Target, a DUF6415 family natural product biosynthesis protein from Streptomyces: MVTVTGSATTHPALAGYVCNDTATVRRALAGLRRSLAAEAVTDQVYSDLNAVLDWHADPTSDQILLITERLRATTVLLIGVVPRLVHPYPTEAMLRLLDVSARHPQPDETLGHVRRLALAVLSVLDLLGDAAP

Starting binder, a 122-residue nanobody: QVQLVESGGGLVQAGASLRLSCAASGSSPLTVPVSDGWYRQAPGKQRELVAAIKVAGGITNYADSVKGRFTISRDRAKNMVYLQMNSLKPEDTAVYYCNFKTYYDTDPIDSWGQGTQVTVSS

This is the structural model for those sequences.
């Protein structure tokens, strides 16, 4: 009869699992990192980046506006997840991203602005490495 | 200025496999890759796309003649691009070129390697 220690840390299956298998711990950490990155990085983000960065892309004015707002929302999510995924913290890349995201372009500069924003987002996603989906 | 160096080419018999590698060097933090690819040029023919991979999302595109036999992949940490070529045929004989499509700031930059020879004998 287990009488007393009363905590999940004494559960034999968990103790054996953690103590005896560094490969399993490594796989679990990689999965947690991917789950955190997925909070900010979705298929829509990749679709948006490609819609403005592909060399033959010709997005419409409505697409530019919508993608800009979605990439700004992605920037907010990246503020939350990047400190947990990238070490050391990528201060210069994040400052560039935040600066571009905060700018409000003139109507004739919207395509250039969304491309700068997309490039800044993509640069941060590259630093996520294998965590990015 | 980005420099690309291909390796892994050679002479093989039909049905064999080869793996091409492309190493990028000389880039700066302001240089952002957006699409990487492999092209080939056989004697007397124009350079043609073999495979491309988009950096955002890893979306791949292949020439019809190589689908199912060739696989492009990218190692983000090493800034490397690979082409795994299986079931090689004599018609795959060509010089293979690595291509990085990047932006420096917002300026599109198209970078090419010097090429590596692949020869498939029957």
């Amino acid at each position: 009869m287990v009488t007393v220690t009363g905590s999940a840390t004494t559960h034999p299956a968990l103790a054996g699992y953690v103590c005896n298998d560094t490969a399993t711990v490594r796989r679990a950490l990689a999965g947690l990192r991917r789950s955190l990155a997925a909070e900010a990085v979705t298929d829509q983000v990749y679709s948006d980046l490609n819609a403005v960065l592909d060399w033959h892309a010709d997005p419409t004015s409505d697409q530019i506006l919508l993608i800009t707002e979605r990439l700004r929302a992605t920037t907010v999510l990246l503020i939350g997840v990047v400190p947990r995924l990238v070490h050391p913290y990528p201060t210069e890349a994040m400052l560039r991203l935040l600066d571009v995201s905060a700018r409000h372009p003139q109507p004739d500069e919207t395509l250039g602005h969304v491309r700068r924003l997309a490039l800044a987002v993509l640069s941060v996603l590259d630093l996520l490495g294998d965590a990015a989906p | 200025q980005v420099q690309l160096v291909e390796s892994g080419g050679g002479l093989v018999q039909a049905g064999a496999s080869l793996r091409l590698s492309c190493a990028a060097s000389g880039s700066s933090p302001l240089t952002v890759p957006v699409s990487d690819g492999w092209y080939r040029q056989a004697p007397g023919k124009q350079r043609e796309l073999v495979a491309a991979i988009k950096v955002a999302g890893g979306i791949t595109n292949y020439a019809d003649s190589v689908k199912g036999r060739f696989t492009i992949s990218r190692d983000r940490a090493k800034n490397m691009v690979y082409l795994q070529m299986n079931s090689l045929k004599p018609e795959d004989t060509a010089v293979y070129y690595c291509n990085f499509k990047t932006y420096y700031d917002t300026d599109p930059i198209d970078s090419w390697g010097q090429g590596t020879q692949v020869t498939v004998s029957s």

The target site joined two helical surfaces. One carried Tyr46, Leu49, Asn50 and Leu53 and led into a loop bearing Asp54 and Trp55. The other presented Leu119 and Leu122, flanked by Arg115 and Arg116 at one end and Asp126 at the other. The starting nanobody engaged the site through all three binding loops (CDR1 to CDR3) and framework Arg74.

All structures were predicted, and all outcomes were computed from their interfaces rather than measured. Each variant was made from, and compared with, the best design so far. Residues were numbered sequentially along each chain, not by an antibody scheme.

## Variant 1

Binder isoleucine 59 was changed to histidine in CDR2, and lysine 101 to phenylalanine in CDR3. Ile59 had only grazed target Asn50, while Lys101 had rested on target Trp55. The pair left the nanobody a weaker predicted binder.

Phe101 lay against target Asp54 and Trp55, and His59 made no lasting contact. Binder Tyr103 lost target Trp55, while binder Ala56 exchanged target Leu49 for Tyr46 and lost its backbone hydrogen bond to Asn50. These indirect losses may have outweighed the new ring's packing.

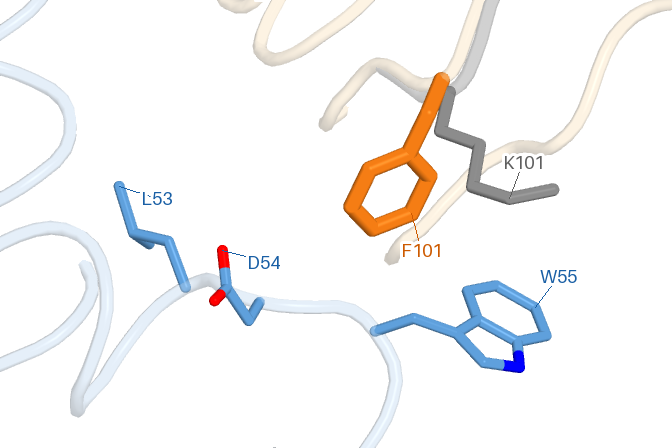
Lysine 101 to phenylalanine near target Leu53, Asp54 and Trp55, with the old side chain gray, the new one orange and target residues blue. Only one of the repeated predictions is pictured each time, with dashes for its possible hydrogen bonds; only those that persist from model to model count as bonds in the text.

## Variant 2

Lysine 54 to glutamine, in CDR2, was combined with lysine 101 to tyrosine. Binder Lys54 had contacted target Asn50 and formed a salt bridge with Asp54, and Lys101 had touched target Trp55. The prediction was a large regression from the starting design.

Gln54 hydrogen-bonded to target Asn50, and Tyr101 to the target Leu53 backbone. However, the salt bridge was gone, and binder Ala56 and Tyr103 again lost their respective links to target Asn50 and Trp55. The new bonds apparently could not compensate.

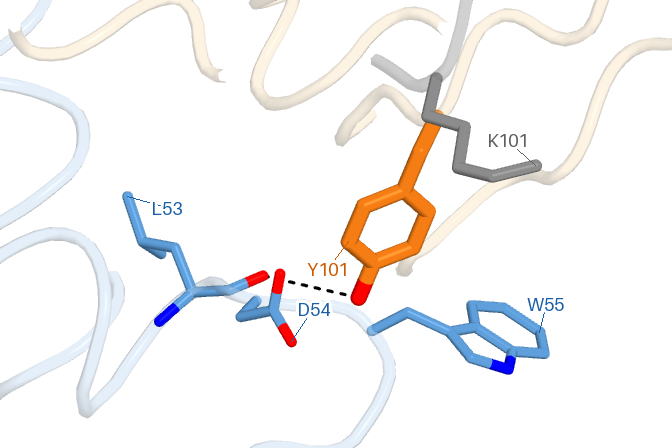
Lysine 101 to tyrosine beside target Leu53, Asp54 and Trp55.

## Variant 3

The substitutions were alanine 56 to leucine in CDR2 and tyrosine 103 to glutamate in CDR3. Ala56 had touched target Leu49 and bonded to Asn50. Tyr103 had nestled among target Leu53, Trp55 and Leu119, hydrogen-bonding to the Leu53 backbone. Together they severely impaired predicted binding.

No reliable binding arrangement emerged. Charged glutamate can neither supply a ring nor donate tyrosine's hydrogen bond, and leucine may have been too bulky.

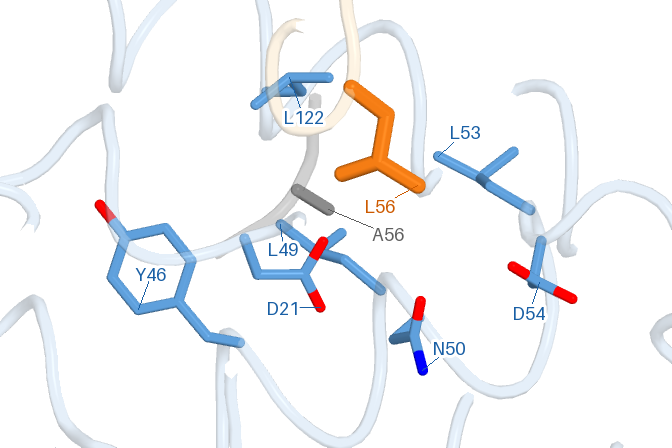
Alanine 56 to leucine among target Tyr46, Leu49, Asn50, Leu53 and Leu122.

## Variant 4

Valine 34, in CDR1, was changed to isoleucine, and threonine 106, in CDR3, also to isoleucine. They had contacted target Leu53 and Arg116, respectively. When the pair was modeled, the complex was stabilized, and both substitutions were carried forward.

Each isoleucine kept its predecessor's partner. Slightly more hydrocarbon, with the same branching near the backbone, plausibly fitted better against target Leu53 and the aliphatic stem of Arg116. Their separate contributions were unresolved.

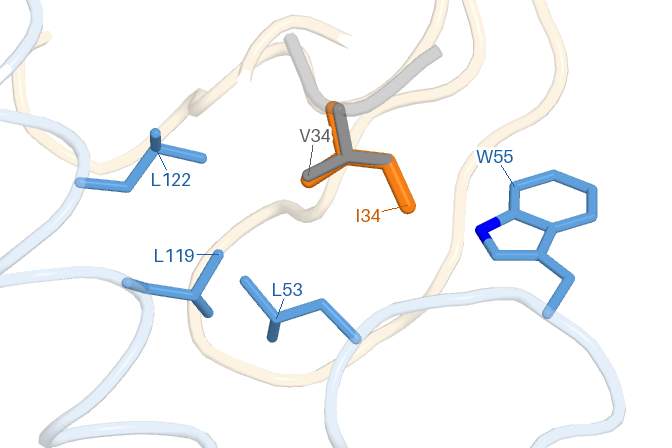
Valine 34 to isoleucine with target Leu53, Trp55, Leu119 and Leu122.

## Variant 5

Isoleucine 34 to leucine was paired with alanine 56 to proline. Ile34 had rested on target Leu53, and Ala56 had engaged target Leu49 and Asn50. The result was a much weaker predicted binder.

Leu34 kept its contact. Pro56 touched target Leu49, Asn50 and Leu122, but the backbone hydrogen bond disappeared, possibly because proline has no amide hydrogen. Two other interactions of the best design so far also went: binder Val55 against target Leu122, and the salt bridge from binder Asp105 to target Arg116.

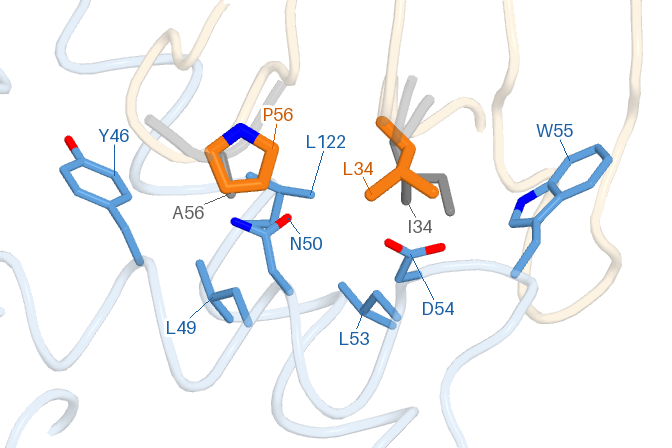
Alanine 56 to proline and isoleucine 34 to leucine near target Leu49, Asn50, Leu53 and Leu122.

## Variant 6

In CDR3, tyrosine 103 was changed to arginine and isoleucine 109 to valine. Tyr103 had contacted target Leu53, Trp55 and Leu119, whereas Ile109 had only brushed Trp55. Predicted binding fell far below that of the best design so far.

Arg103 retained the bond to the target Leu53 backbone and the Leu119 contact, but no longer packed against Leu53 or Trp55, and it lay close to target Arg115. Val109 remained marginal. Lost aromatic packing and charge repulsion were the likely costs.

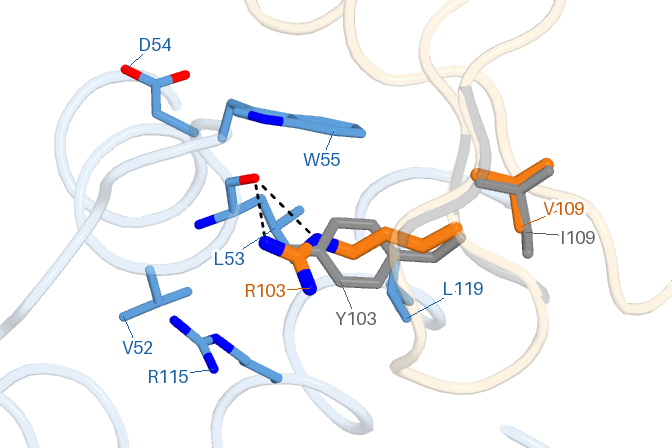
Tyrosine 103 to arginine and isoleucine 109 to valine near target Leu53, Trp55, Arg115 and Leu119.

## Variant 7

Valine 55 to tyrosine, in CDR2, accompanied threonine 102 to aspartate, in CDR3. Val55 had leaned on target Leu122, and Thr102 had skimmed target Trp55. The combination greatly impaired modeled binding.

Tyr55 scarcely reached target Leu122, and Asp102 had no stable partner. Binder framework residues Arg74 and Arg76 lost interactions with target Asp126, and binder Tyr103 lost target Trp55. The larger ring may have fitted poorly and displaced its neighbors.

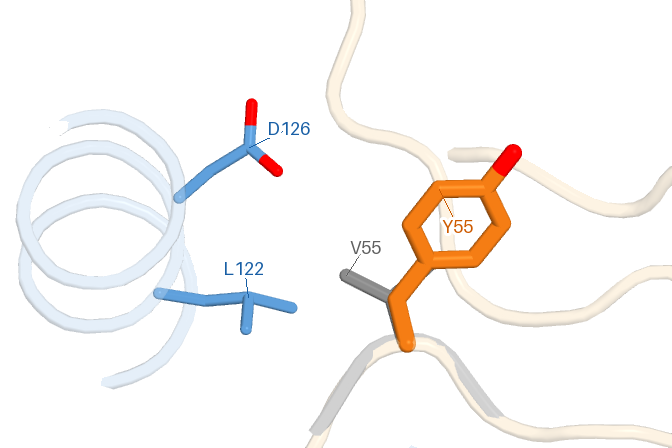
Valine 55 to tyrosine beside target Leu122 and Asp126.

## Variant 8

Tyrosine 103 to arginine was combined with aspartate 110 to tyrosine, also in CDR3. Both original residues had touched target Trp55, with Tyr103 also engaging target Leu53 and Leu119. The modeled complex was strongly destabilized.

The binder could not be placed with confidence, so no contacts explained the loss. It resembled the earlier result with Arg103, although Tyr110 could also have contributed.

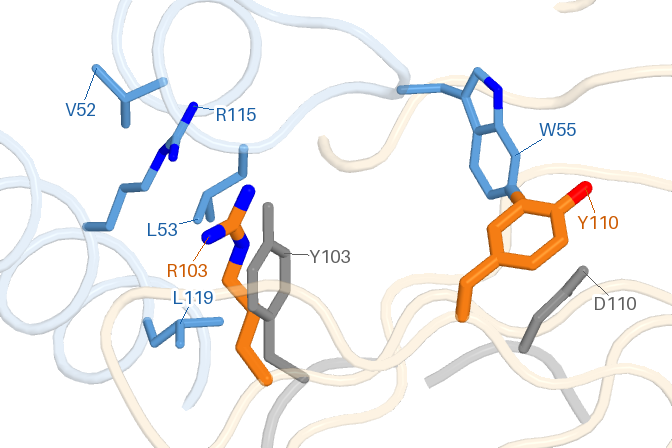
Tyrosine 103 to arginine and aspartate 110 to tyrosine near target Leu53, Trp55, Arg115 and Leu119.

## Variant 9

In CDR2, valine 55 was changed to tyrosine and glycine 57 to tryptophan. Val55 had contacted target Leu122, and Gly57 had lain just within reach of target Tyr46. The pair pushed predicted binding sharply downward.

The binding geometry was uncertain. Two large rings may have overcrowded this loop, and replacing glycine could also have restricted its backbone.

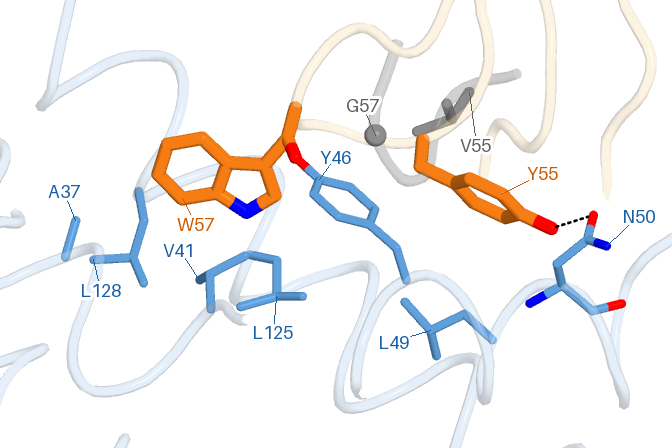
Glycine 57 to tryptophan and valine 55 to tyrosine near target Tyr46, Leu49, Asn50 and Leu125.

## Variant 10

Threonine 102 to serine was paired with isoleucine 106 to arginine. Thr102 had lightly touched target Trp55, and Ile106 had lain against target Arg116. These substitutions left a far weaker predicted binder.

No dependable pose was obtained. Arg106 would have brought positive charge toward target Arg115 and Arg116, making repulsion a plausible but unconfirmed explanation.

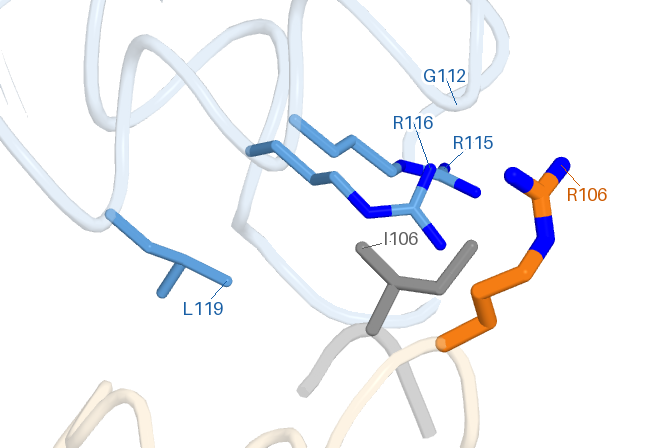
Isoleucine 106 to arginine, superimposed on the earlier design's pose, with target Gly112, Arg115, Arg116 and Leu119.

## Variant 11

In CDR3, tyrosine 103 was changed to proline and proline 108 to lysine. Both had rested on target Trp55, and Tyr103 had also held target Leu53 and Leu119. The computed outcome was a large regression.

The binder shifted. Pro103 kept only target Leu119, and Lys108 had no persistent partner. New contacts formed at target Asn50 and Trp55, but binder Val32, Ile34 and Val55 left their target leucines. Losing the tyrosine ring and relocating a proline probably reshaped the loop.

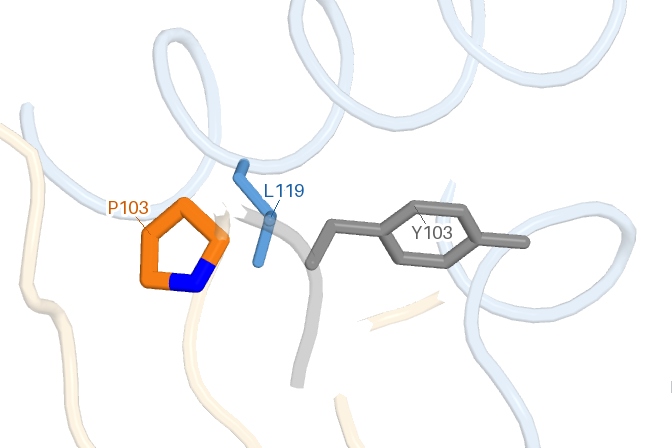
Tyrosine 103 to proline beside target Leu119, with the old binder superimposed on the new pose.

## Variant 12

Proline 108 to asparagine and aspartate 110 to asparagine altered two binder residues that had packed against target Trp55. Together they markedly impaired predicted binding.

Both asparagines still touched that tryptophan, but the pose moved. Despite gains around target Tyr46, Asn50 and Leu53, binder Val32, Val55 and Arg74 lost target Leu119, Leu122 and Asp126, respectively. A looser grip on that helical surface may have explained the decline.

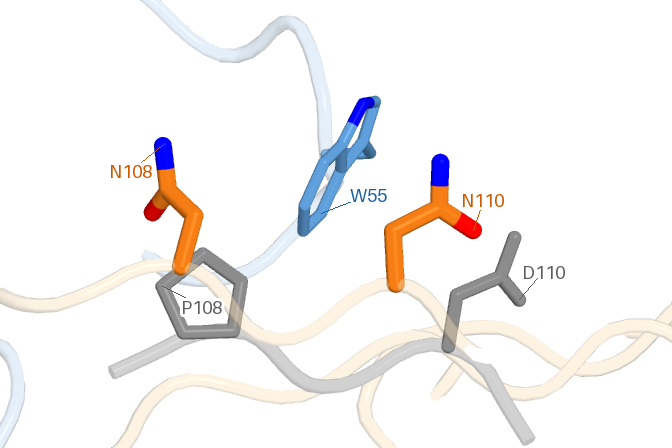
Proline 108 to asparagine and aspartate 110 to asparagine beside target Trp55.

## Variant 13

Leucine 30 to histidine, in CDR1, was combined with threonine 102 to serine. Leu30 had made no consistent target contact, and Thr102 had only grazed target Trp55. In the model the complex was stabilized, and both substitutions were kept.

His30 stayed out of steady contact and Ser102 remained peripheral, while binder Ile106 gained packing against target Arg115. The substituted residues' own contacts did not explain the gain, which may have reflected loop shape.

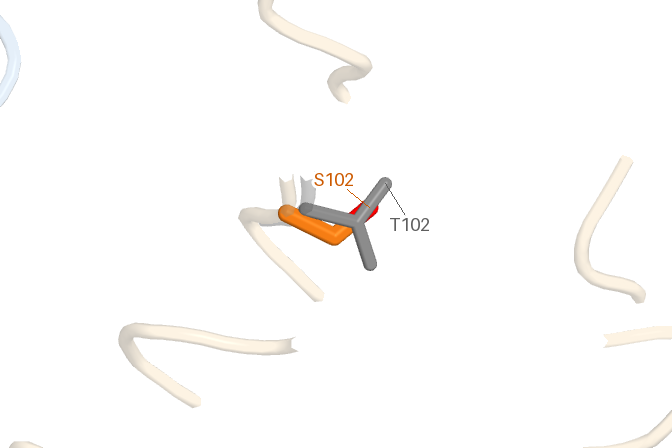
Threonine 102 to serine, with no target residue near enough to be drawn.

## Variant 14

Alanine 56 was changed to isoleucine and isoleucine 106 to tryptophan. Ala56 had engaged target Leu49 and Asn50, and Ile106 had touched target Arg115 and Arg116. The pair drove predicted binding steeply downward.

Ile56 kept the backbone bond and also reached target Tyr46 and Leu122, while Trp106 touched target Arg96, Arg116 and Leu119. However, binder Val55 lost target Leu122, binder Arg76 its salt bridge to target Asp126, and binder Tyr103 its bond to target Leu53. The added bulk appeared to make contacts at the expense of established ones.

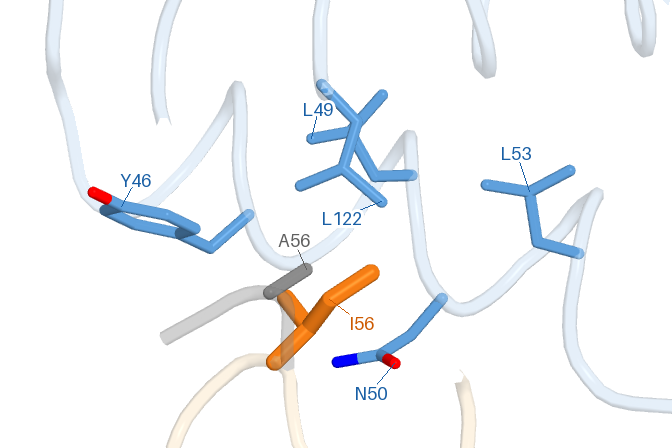
Alanine 56 to isoleucine among target Tyr46, Leu49, Asn50, Leu53 and Leu122.

## Variant 15

Aspartate 36 to leucine, in CDR1, accompanied proline 108 to arginine. Asp36 had lacked a steady target partner, and Pro108 had rested on target Trp55. The pair left the nanobody a stronger predicted binder and was carried forward.

Arg108 preserved the packing and added a hydrogen bond to the target Trp55 backbone. That bond may have offset its proximity to positively charged target Arg115, which binder Ile106 no longer touched. Leu36 made no steady contact, but an indirect contribution could not be excluded.

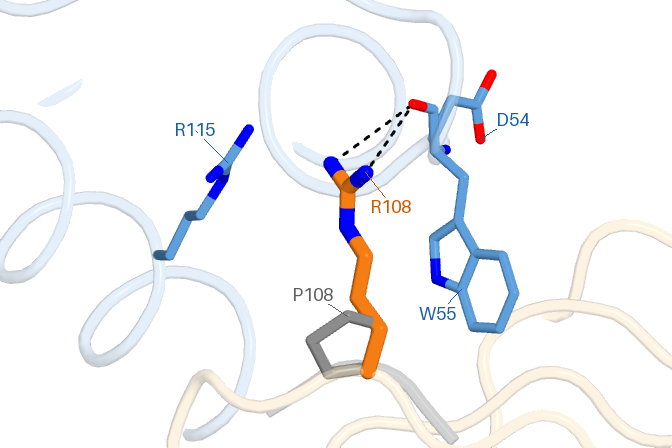
Proline 108 to arginine with target Asp54, Trp55 and Arg115.

## Variant 16

In CDR3, lysine 101 was changed to glycine and aspartate 105 to histidine. Lys101 had contacted target Trp55, and Asp105 had formed a salt bridge with target Arg116. The prediction was a regression from the best design so far.

Gly101 made no lasting contact, His105 only brushed target Leu119, and binder Tyr103 lost target Trp55. Thinner packing around the tryptophan and the missing charge pair were both plausible causes.

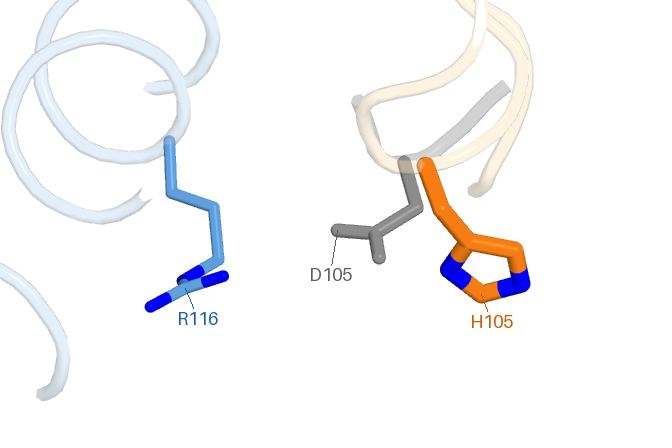
Aspartate 105 to histidine beside target Arg116.

## Variant 17

Glycine 57 to leucine was paired with lysine 101 to tyrosine. Gly57 had skimmed target Tyr46, and Lys101 had lain against target Trp55. The substitutions severely impaired computed binding.

Leu57 reached target Val41, Tyr46, Leu128 and Gly129, and Tyr101 bonded to the target backbone at Leu53 and Trp55. Binder Ile34 and Ala56 traded target Leu53 and Leu49 for Leu122 and Leu125, and the bond to target Asn50 was lost. The new contacts seemingly came with a less favorable fit.

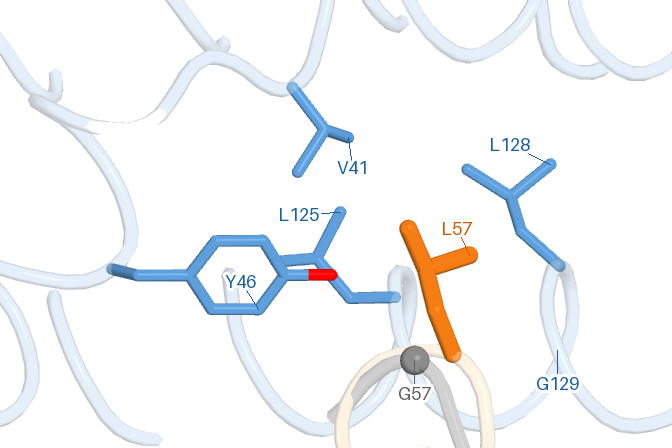
Glycine 57 to leucine near target Val41, Tyr46, Leu125, Leu128 and Gly129, with the old binder superimposed on the new pose.

## Variant 18

Alanine 56 was changed to histidine and lysine 101 to valine. Ala56 had engaged target Leu49 and Asn50, and Lys101 had touched target Trp55. When these were modeled, the complex was greatly destabilized.

No trustworthy pose was available to interpret. Histidine may have crowded the helix, and valine may have been too short to replace lysine's packing.

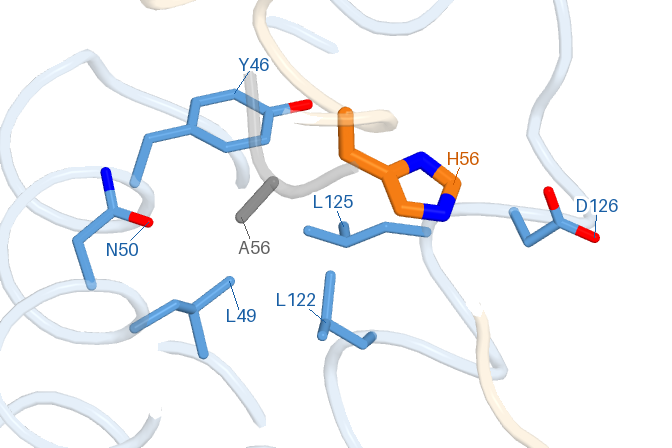
Alanine 56 to histidine near target Tyr46, Leu49, Asn50 and Leu122.

## Final design and site preferences

Variant 15 was the best design overall: QVQLVESGGGLVQAGASLRLSCAASGSSPHTVPISLGWYRQAPGKQRELVAAIKVAGGITNYADSVKGRFTISRDRAKNMVYLQMNSLKPEDTAVYYCNFKSYYDIDRIDSWGQGTQVTVSS

It differed from the start by His30, Ile34, Leu36, Ser102, Ile106 and Arg108. Its predicted binding was far better, and its interface was modeled with confidence.

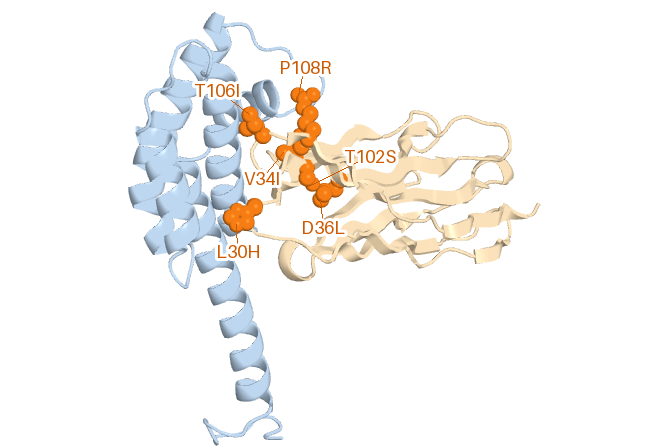
The final complex, with the target pale blue, the binder pale orange and side chains differing from the start as orange spheres.

Because substitutions came in pairs, preferences at single positions remained inferences. The predictions favored compact aliphatic side chains at binder positions 32, 34 and 55, against target Leu119, Leu53 and Leu122, and isoleucine at 106 against target Arg116. They favored binder Tyr103, which combined ring packing with a hydrogen bond, and a small Ala56 whose backbone reached target Asn50. Binder Lys101, Arg108 and Asp110 helped surround target Trp55. Complementary charges completed the interface: binder Lys54 with target Asp54, binder Asp105 with target Arg116, and binder Arg74 and Arg76 with target Asp126.

The predictions disfavored variants that enlarged binder positions 55 to 57, replaced Tyr103 or Lys101, put arginine or tryptophan at 106, or broke the salt bridges. They favored modest additions that preserved the existing fit over larger side chains that gained contacts by displacing it.